# Editing a nanobody against a Geoglobus ahangari MGMT family protein

The target was an MGMT family protein from Geoglobus ahangari.

Target sequence: MLERIIVKWDPSFVLEVEKGTVKRAYFGNEGDEIITTDFSKKLKKELRKYFKGTTTDFEWVNVEYPKSSERILKEVRKIPFGKTVTYGDLAKRLRTSPRAVGVALRMNRIPVIIPCHRVVAKRGLGGYSYGIEIKRKLLSLENP

Starting nanobody, numbered sequentially along the chain: EVQLVESGGGLVQAGGSLRLSCVASGITISTYAMAWYRQPPGNERDWVATIYKSLKIYADSVKGRFTVSRDNAKNTLYLQMNSLEPEDTATYYCWDITNSIWGQGTLVTVSS

Computed backbone of the complex, before any changes:
């Protein structure tokens, strides 16, 4: 029932999947891989393409959102591969504050699939819950 | 206002077939990821199938028996269910993955 996908990268990317839904993802701290469904097999295949720099669309991936940040994180999912938006631009689109956007991004438990790394400051990268070096690597991967 | 309405459920004998429909309004389903889930009596919702563009994937328990499809002109998602078993008895829900919207559900009862 619970599945665990491990995608090799530096560091490795790990996803926890249950009943066709990604529950959580993170970098590093590998355990045992458990893949039993076509959902997880396909997701691993697409993630391997993504981490090689191939334009990849994850809109088909059902995820579990934190309730209080769902609205903002859904908008983040609309940011295309290789593109970025600022906290301010996203806040204006959602008729909220850049601070509220920042809070929602820190609550994202599913990086890459919900591409919070694509939200940046006007000057520089801004923060990233999974480490600023990983954010930089992901952005470079998408726009070399 | 986005709305998803399932229909086509009912009582069927084991080995039979049913086709479920999910009519969408307020969205154009051709651009969104859609899924079917089912909730057996007294149990949690289980994933059944996902469709997105040309992608169609299935839970192991239904693979080879169920087919997901859509008719973009009618803005309708379908689930063709063949070789039905009593274990397929559940309320079937259409799920808009992109917008996180459930339909109302349609009950399928498979008798032995």
């Amino acid at each position: 029932m619970l599945e665990r996908i491990i995608v090799k990268w530096d560091p490795s990317f790990v996803l926890e999947v249950e009943k066709g839904t990604v529950k959580r993802a993170y970098f590093g701290n590998e355990g045992d891989e458990i893949i039993t469904t076509d959902f997880s097999k396909k997701l691993k295949k697409e993630l391997r393409k993504y981490f090689k720099g191939t334009t990849t669309d994850f809109e088909w991936v059902n995820v579990e959102y934190p309730k209080s940040s769902e609205r903002i994180l859904k908008e983040v999912r609309k940011i295309p591969f290789g593109k970025t938006v600022t906290y301010g631009d996203l806040a204006k689109r959602l008729r909220t504050s850049p601070r509220a956007v920042g809070v929602a991004l820190r609550m994202n438990r599913i990086p890459v699939i919900i591409p919070c790394h694509r939200v940046v400051a006007k000057r520089g990268l801004g923060g990233y819950s999974y480490g600023i070096e990983i954010k930089r690597k992901l952005l470079s991967l998408e726009n070399p | 206002e986005v709305q998803l309405v399932e229909s086509g459920g009912g009582l069927v004998q084991a080995g039979g077939s049913l086709r479920l429909s999910c009519v969408a309004s307020g969205i154009t389903i051709s651009t969104y990821a859609m899924a079917w889930y089912r909730q057996p009596p007294g149990n949690e919702r289980d994933w059944v199938a996902t469709i997105y563009k040309s992608l169609k994937i299935y839970a192991d328990s239904v693979k080879g028996r169920f087919t997901v499809s859509r008719d973009n002109a009618k803005n309708t998602l379908y689930l063709q269910m063949n070789s039905l078993e009593p274990e397929d008895t559940a309320t079937y829900y259409c799920w808009d993955i992109t917008n996180s919207i459930w339909g109302q559900g349609t009950l399928v009862t498979v008798s032995s």

All structures and effects on binding were computational predictions, not measurements.

1. The edit p.Tyr52Pro was predicted to weaken binding severely. In the starting design, which was the first baseline, this CDR2 tyrosine hydrogen-bonded to target Asp57 and Glu59 and rested against both and Trp60. The candidate could not be placed reliably, perhaps because proline lacks a hydrogen-bond donor and constrains the backbone.

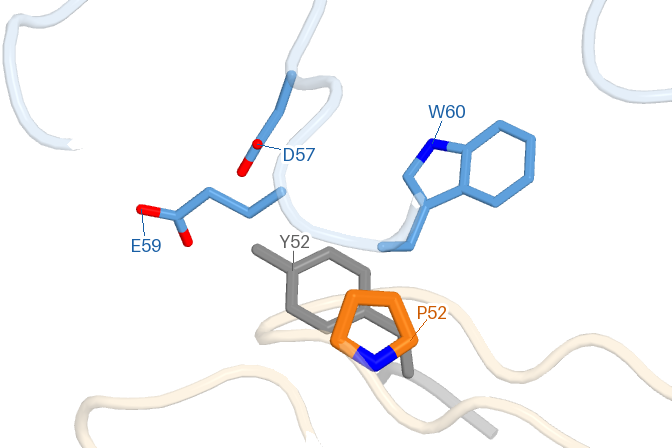
Close-up of p.Tyr52Pro, with the old side chain gray, the new one orange, and target Asp57, Glu59 and Trp60 blue. In every panel, a dashed line is a polar contact in that particular model; some don't hold up in repeat predictions, and the text doesn't count them.

2. In CDR1, p.Ala33Gly was predicted to be harmful. The alanine methyl had touched target Trp60, whereas glycine made no lasting contact, and binder Tyr52 also stopped packing against target Asp57. Removing the methyl probably loosened this patch.

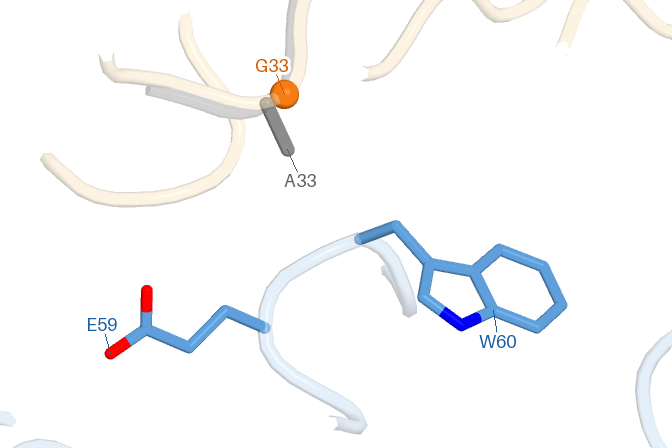
The edit p.Ala33Gly beside target Glu59 and Trp60.

3. Together, p.Ile57Leu + p.Tyr58His + p.Trp95Ile + p.Ile97Phe were predicted to be very harmful. Binder Ile57 had lain against target Phe39 and Trp60, and binder Tyr58 had grazed target Asp38. In CDR3, Trp95 had hydrogen-bonded to target Asn62, and Ile97 had covered target Trp60 and Asn62. No dependable complex emerged, and no single edit could be blamed.

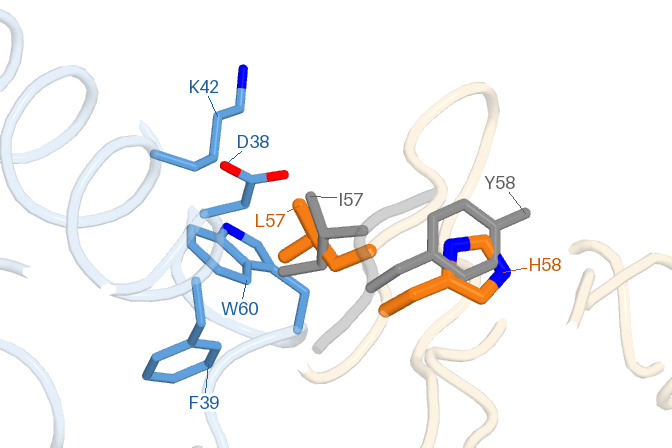
The edits p.Ile57Leu + p.Tyr58His with target Asp38, Phe39, Lys42 and Trp60.

4. The CDR2 pair p.Tyr52Lys + p.Ala59Gly was predicted to strengthen binding and became the baseline. Lysine replaced the tyrosine's hydrogen bonds with salt bridges to target Asp57 and Glu59, while glycine brushed target Asp38, where alanine had made no steady contact. The nanobody shifted, so that its framework residues Tyr37 and Glu44 bonded to the target backbone at Gly20 and Met1, respectively. It gave up the contacts of its Ala33, Tyr37 and Asp46 with target Trp60, Asn62 and Lys19, in that order. A positive charge plausibly suited the acidic pair, although neither edit was tested alone.

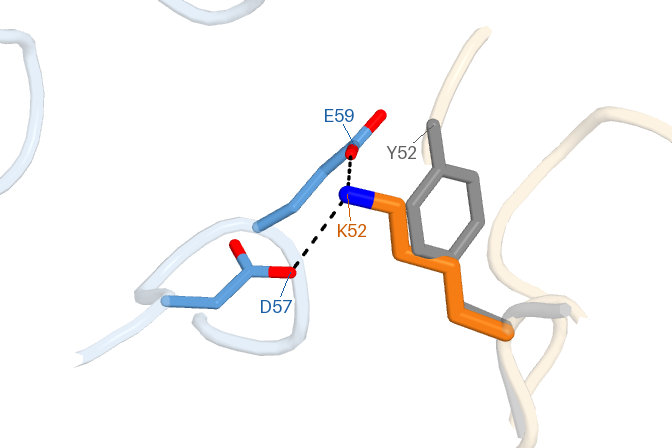
The edit p.Tyr52Lys near target Asp57 and Glu59, with the old binder overlaid on the new pose.

5. Much weaker binding was predicted for p.Ala33Val + p.Thr50Leu + p.Lys52Ser + p.Thr98Asp. Serine could not reproduce the lysine's salt bridges. The candidate also altered binder Thr50, which had sat against target Trp60, and binder Thr98, which had a backbone hydrogen bond with target Lys74. Without a trustworthy pose, the lost charge was only one possible cause.

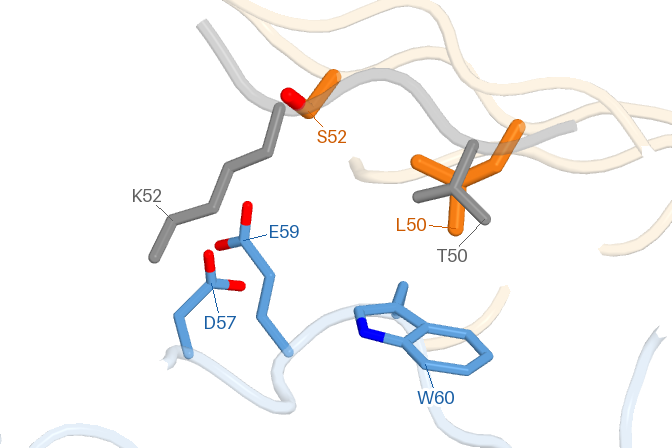
The edits p.Lys52Ser + p.Thr50Leu with target Asp57, Glu59 and Trp60.

6. The CDR1 edit p.Thr31Ser was predicted to be harmless but brought no gain, so the baseline stayed. Neither side chain held a target contact, which probably explained why the methyl was dispensable.

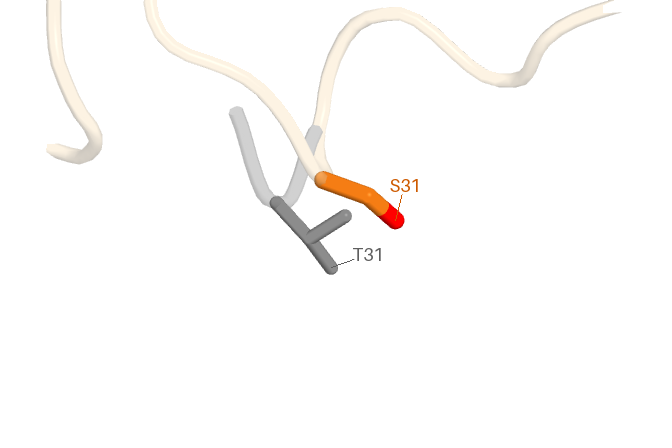
Close-up of p.Thr31Ser, with no target residue near enough to draw.

7. The candidate p.Ala33Asn + p.Lys52Tyr + p.Ile57Phe + p.Thr98Tyr was predicted to weaken binding sharply. It removed the charge facing target Asp57 and Glu59 and put rings at positions that had contacted target Trp60 and Lys74. Lost salt bridges or crowding might have been responsible, but the placement was too uncertain to tell.

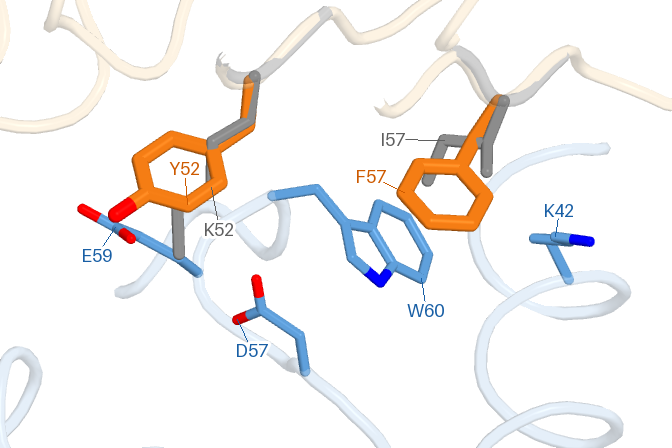
The edits p.Ile57Phe + p.Lys52Tyr, overlaid on the earlier pose, with target Lys42, Asp57, Glu59 and Trp60.

8. On its own, p.Gly59Ser was predicted to be harmful. Serine pressed against target Asp38, which glycine had only brushed, and binder Ser61 lost its backbone hydrogen bond to that aspartate. The added side chain may have displaced the bond. A like-charge approach between binder Glu44 and target Glu18 also disappeared, evidently without compensating.

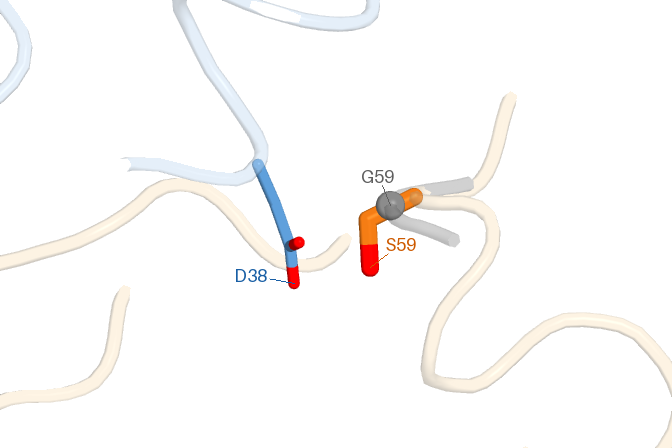
The edit p.Gly59Ser next to target Asp38.

9. Considerable harm was predicted from p.Ile57Val + p.Tyr58Lys + p.Thr98Lys + p.Ser100Asn. Binder Ile57 had touched target Trp60, binder Tyr58 had no steady partner, and both CDR3 residues had hydrogen-bonded to target Lys74. A new lysine near that target lysine could have been repelled, though no reliable pose was available to show it.

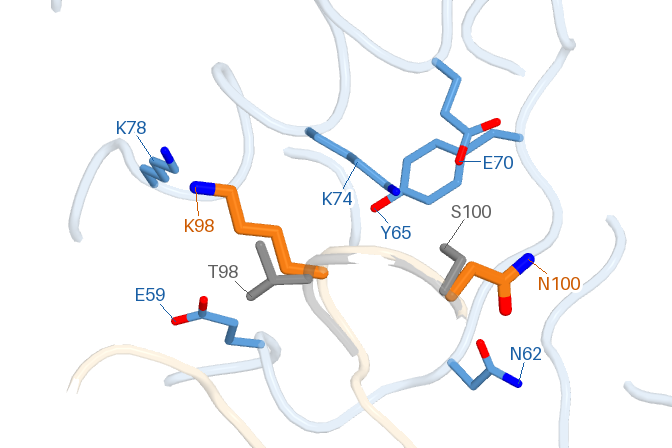
The edits p.Thr98Lys + p.Ser100Asn, overlaid on the earlier pose, with target residues including Glu70, Lys74 and Lys78.

10. With p.Thr31Ser + p.Leu55Gly + p.Gly59Ala + p.Ile97Thr, predicted binding was about unchanged, and the baseline was kept. Binder positions 31 and 55 stayed out of contact, while position 97 traded packing on target Trp60 for a faint touch on target Glu59. Binder Ala59 and Ala33 settled against target Asp38 and Glu59, respectively. The salt bridge from binder Lys52 to target Glu59 was lost, as was the backbone bond from binder Ser61 to target Asp38. Gains and losses may have cancelled.

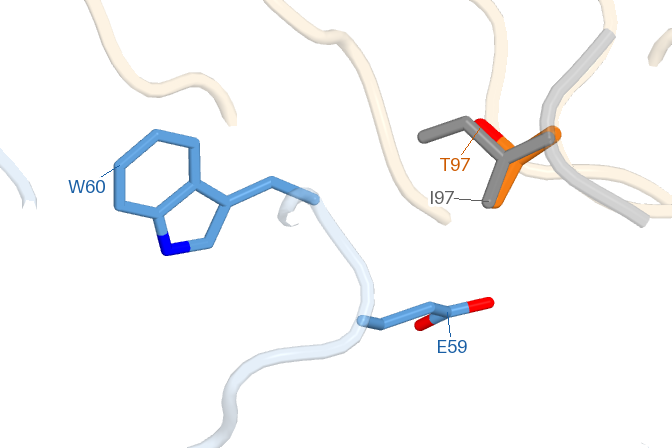
The edit p.Ile97Thr beside target Glu59 and Trp60.

11. In CDR3, p.Ser100Val was predicted to be very harmful. Serine had hydrogen-bonded to target Lys74, on a helix, and the valine candidate found no convincing placement. This suggested that the charged surface favored a small polar side chain over a branched hydrophobic one.

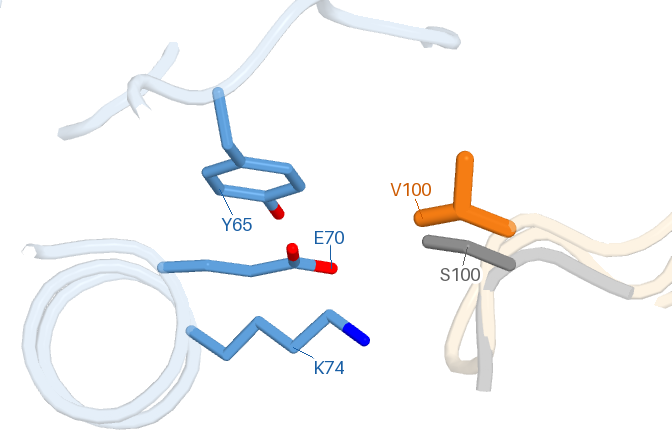
The edit p.Ser100Val with target Tyr65, Glu70 and Lys74.

12. The set p.Ala33Lys + p.Thr50Trp + p.Ile57Tyr + p.Ile97Val was predicted to weaken binding greatly. Binder Thr50, Ile57 and Ile97 had all nestled against target Trp60. Enlarging two of them may have overfilled that space, but the complex was too uncertain to separate the edits.

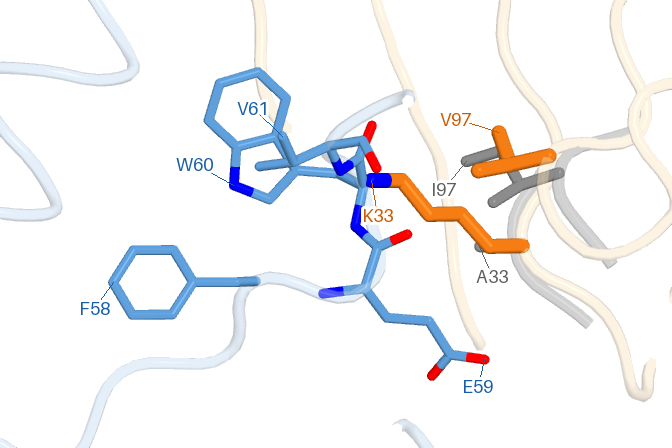
The edits p.Ile97Val + p.Ala33Lys, overlaid on the earlier pose, with target Phe58, Glu59, Trp60 and Val61.

13. For p.Lys52Tyr + p.Leu55Ile + p.Gly59Ala + p.Ile97Gln, the prediction was much weaker binding. This undid both edits of candidate 4 and put a polar amide where isoleucine had met target Trp60. Losing salt bridges and hydrophobic packing together was a plausible cause, though the new contacts could not be established.

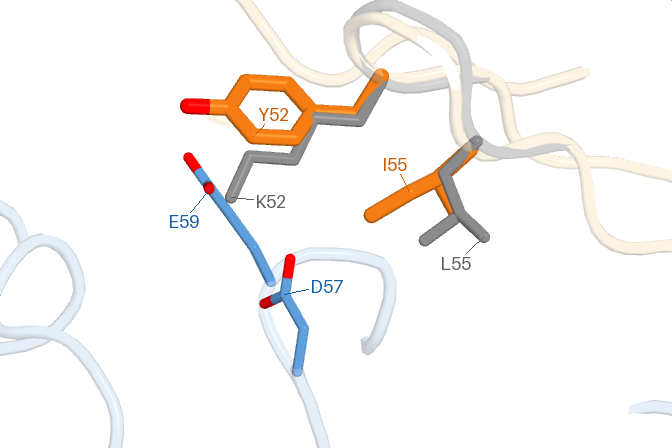
The edits p.Lys52Tyr + p.Leu55Ile, overlaid on the earlier pose, with target Asp57 and Glu59.

14. By itself, p.Ile97Phe was predicted to be very helpful, and it was carried forward. Isoleucine had reached only target Trp60, whereas the ring spanned target Trp60, Val61 and Asn62. Binder Tyr32 also gained packing against target Lys78, and binder Ser100 a hydrogen bond to target Glu70. The broader side chain probably seated CDR3 better on this target loop, a benefit that had not shown amid the other edits and earlier background of candidate 3.

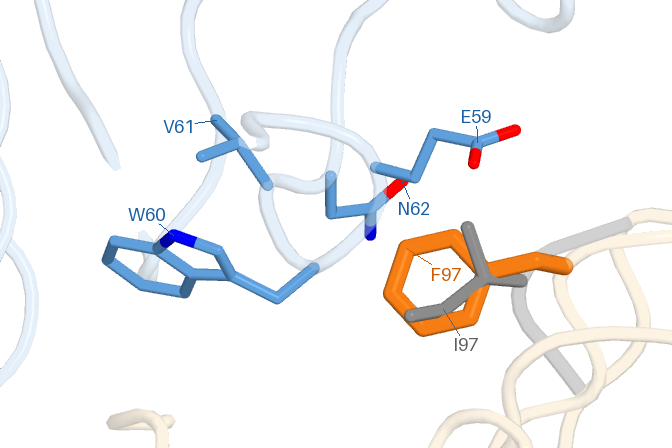
The edit p.Ile97Phe with target Glu59, Trp60, Val61 and Asn62.

15. Against the new baseline, p.Tyr32Asn + p.Phe97Ile was predicted to weaken binding. Asparagine lost the tyrosine's contact with target Lys78, and isoleucine again reached only target Trp60. Reduced packing was the likely cost, although each edit's share was unresolved.

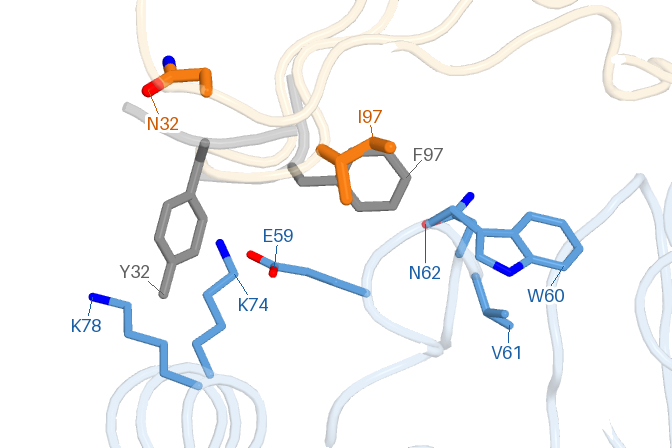
The edits p.Phe97Ile + p.Tyr32Asn with target residues including Trp60, Val61, Asn62 and Lys78.

16. The CDR2 edit p.Leu55Gly was predicted to be highly harmful. Leucine had merely skimmed target Asp57, too little to explain the result, and glycine held no contact. The pose moved, however: binder Glu44 lost its bond to the backbone of target Met1, and binder Lys52 its packing on target Glu59. Any effect on loop shape apparently depended on context, since candidate 10 had tolerated the same edit.

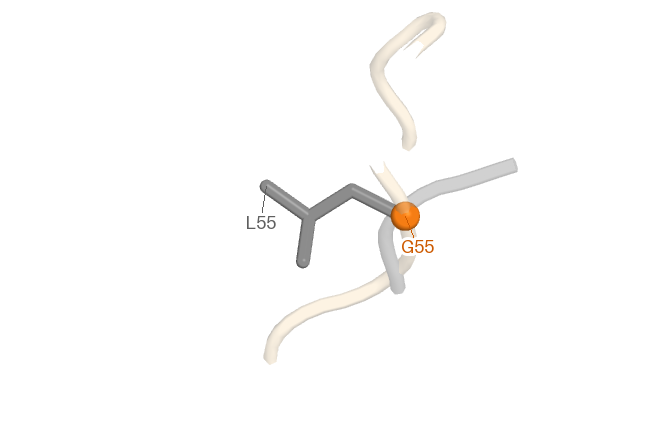
The edit p.Leu55Gly, with the old binder overlaid on the new pose and no target residue near enough to draw.

17. Combined, p.Tyr32Asn + p.Leu55Gly + p.Trp95Ser + p.Phe97Ile were predicted to strengthen binding, and this candidate became the baseline. Binder Asn32, Gly55 and Ser95 held no target contacts, while Ile97 packed only on target Asn62, formerly shared by the two CDR3 rings. Binder Arg45 gained a bond to the backbone of target Lys19, and binder Trp47 and Ala33 gained packing on target Asp38 and Glu59, respectively. Binder Lys52 lost its salt bridge to target Glu59, and binder Thr98 and Ser100 their respective bonds to target Lys74 and Glu70. Removing the bulky tryptophan may have let the interface resettle around edits that had hurt in candidates 15 and 16, but p.Trp95Ser was never tested alone.

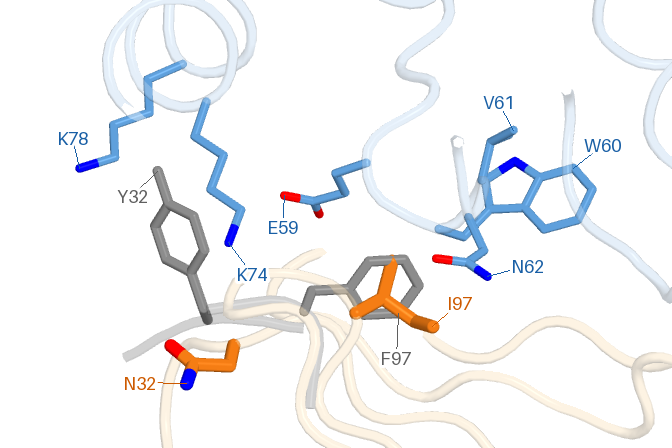
The edits p.Phe97Ile + p.Tyr32Asn with target residues including Glu59, Trp60, Asn62 and Lys78.

Candidate 17 was the best overall and was predicted to bind much more strongly than the start, with a confidently modelled interface. Its net edits were p.Tyr32Asn + p.Tyr52Lys + p.Leu55Gly + p.Ala59Gly + p.Trp95Ser.

Final sequence: EVQLVESGGGLVQAGGSLRLSCVASGITISTNAMAWYRQPPGNERDWVATIKKSGKIYGDSVKGRFTVSRDNAKNTLYLQMNSLEPEDTATYYCSDITNSIWGQGTLVTVSS

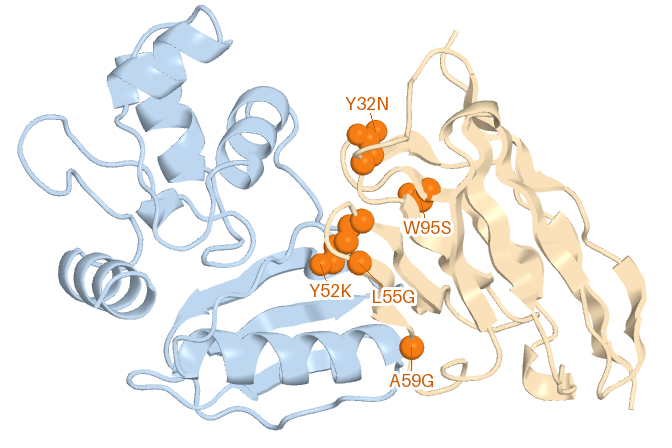
The final complex, with the target pale blue, the binder pale orange and side chains that differ from the start as orange spheres.

The predictions favored a binder that surrounded target Trp60 with its own Trp47 and the modestly sized Thr50 and Ile57, and that faced target Asp57 and Glu59 with a positive Lys52. In CDR3, they favored a small polar Ser100 at target Lys74 and a hydrophobic residue 97 reaching target Asn62: phenylalanine alongside binder Trp95, or isoleucine in the final combination. The framework carried much of the rest, with binder Tyr37, Glu44, Arg45, Asp46 and Ser61 hydrogen-bonding around target Met1, Lys19, Gly20, Asp38 and Phe39.

As single edits, binder Pro52, Gly33, Ser59, Val100 and Gly55 were disfavored, although Gly55 was accommodated in two combinations. Every combination that replaced binder Thr50, Ile57 or Lys52 also fared badly, so the predictions favored keeping those residues, even though their individual contributions were not isolated.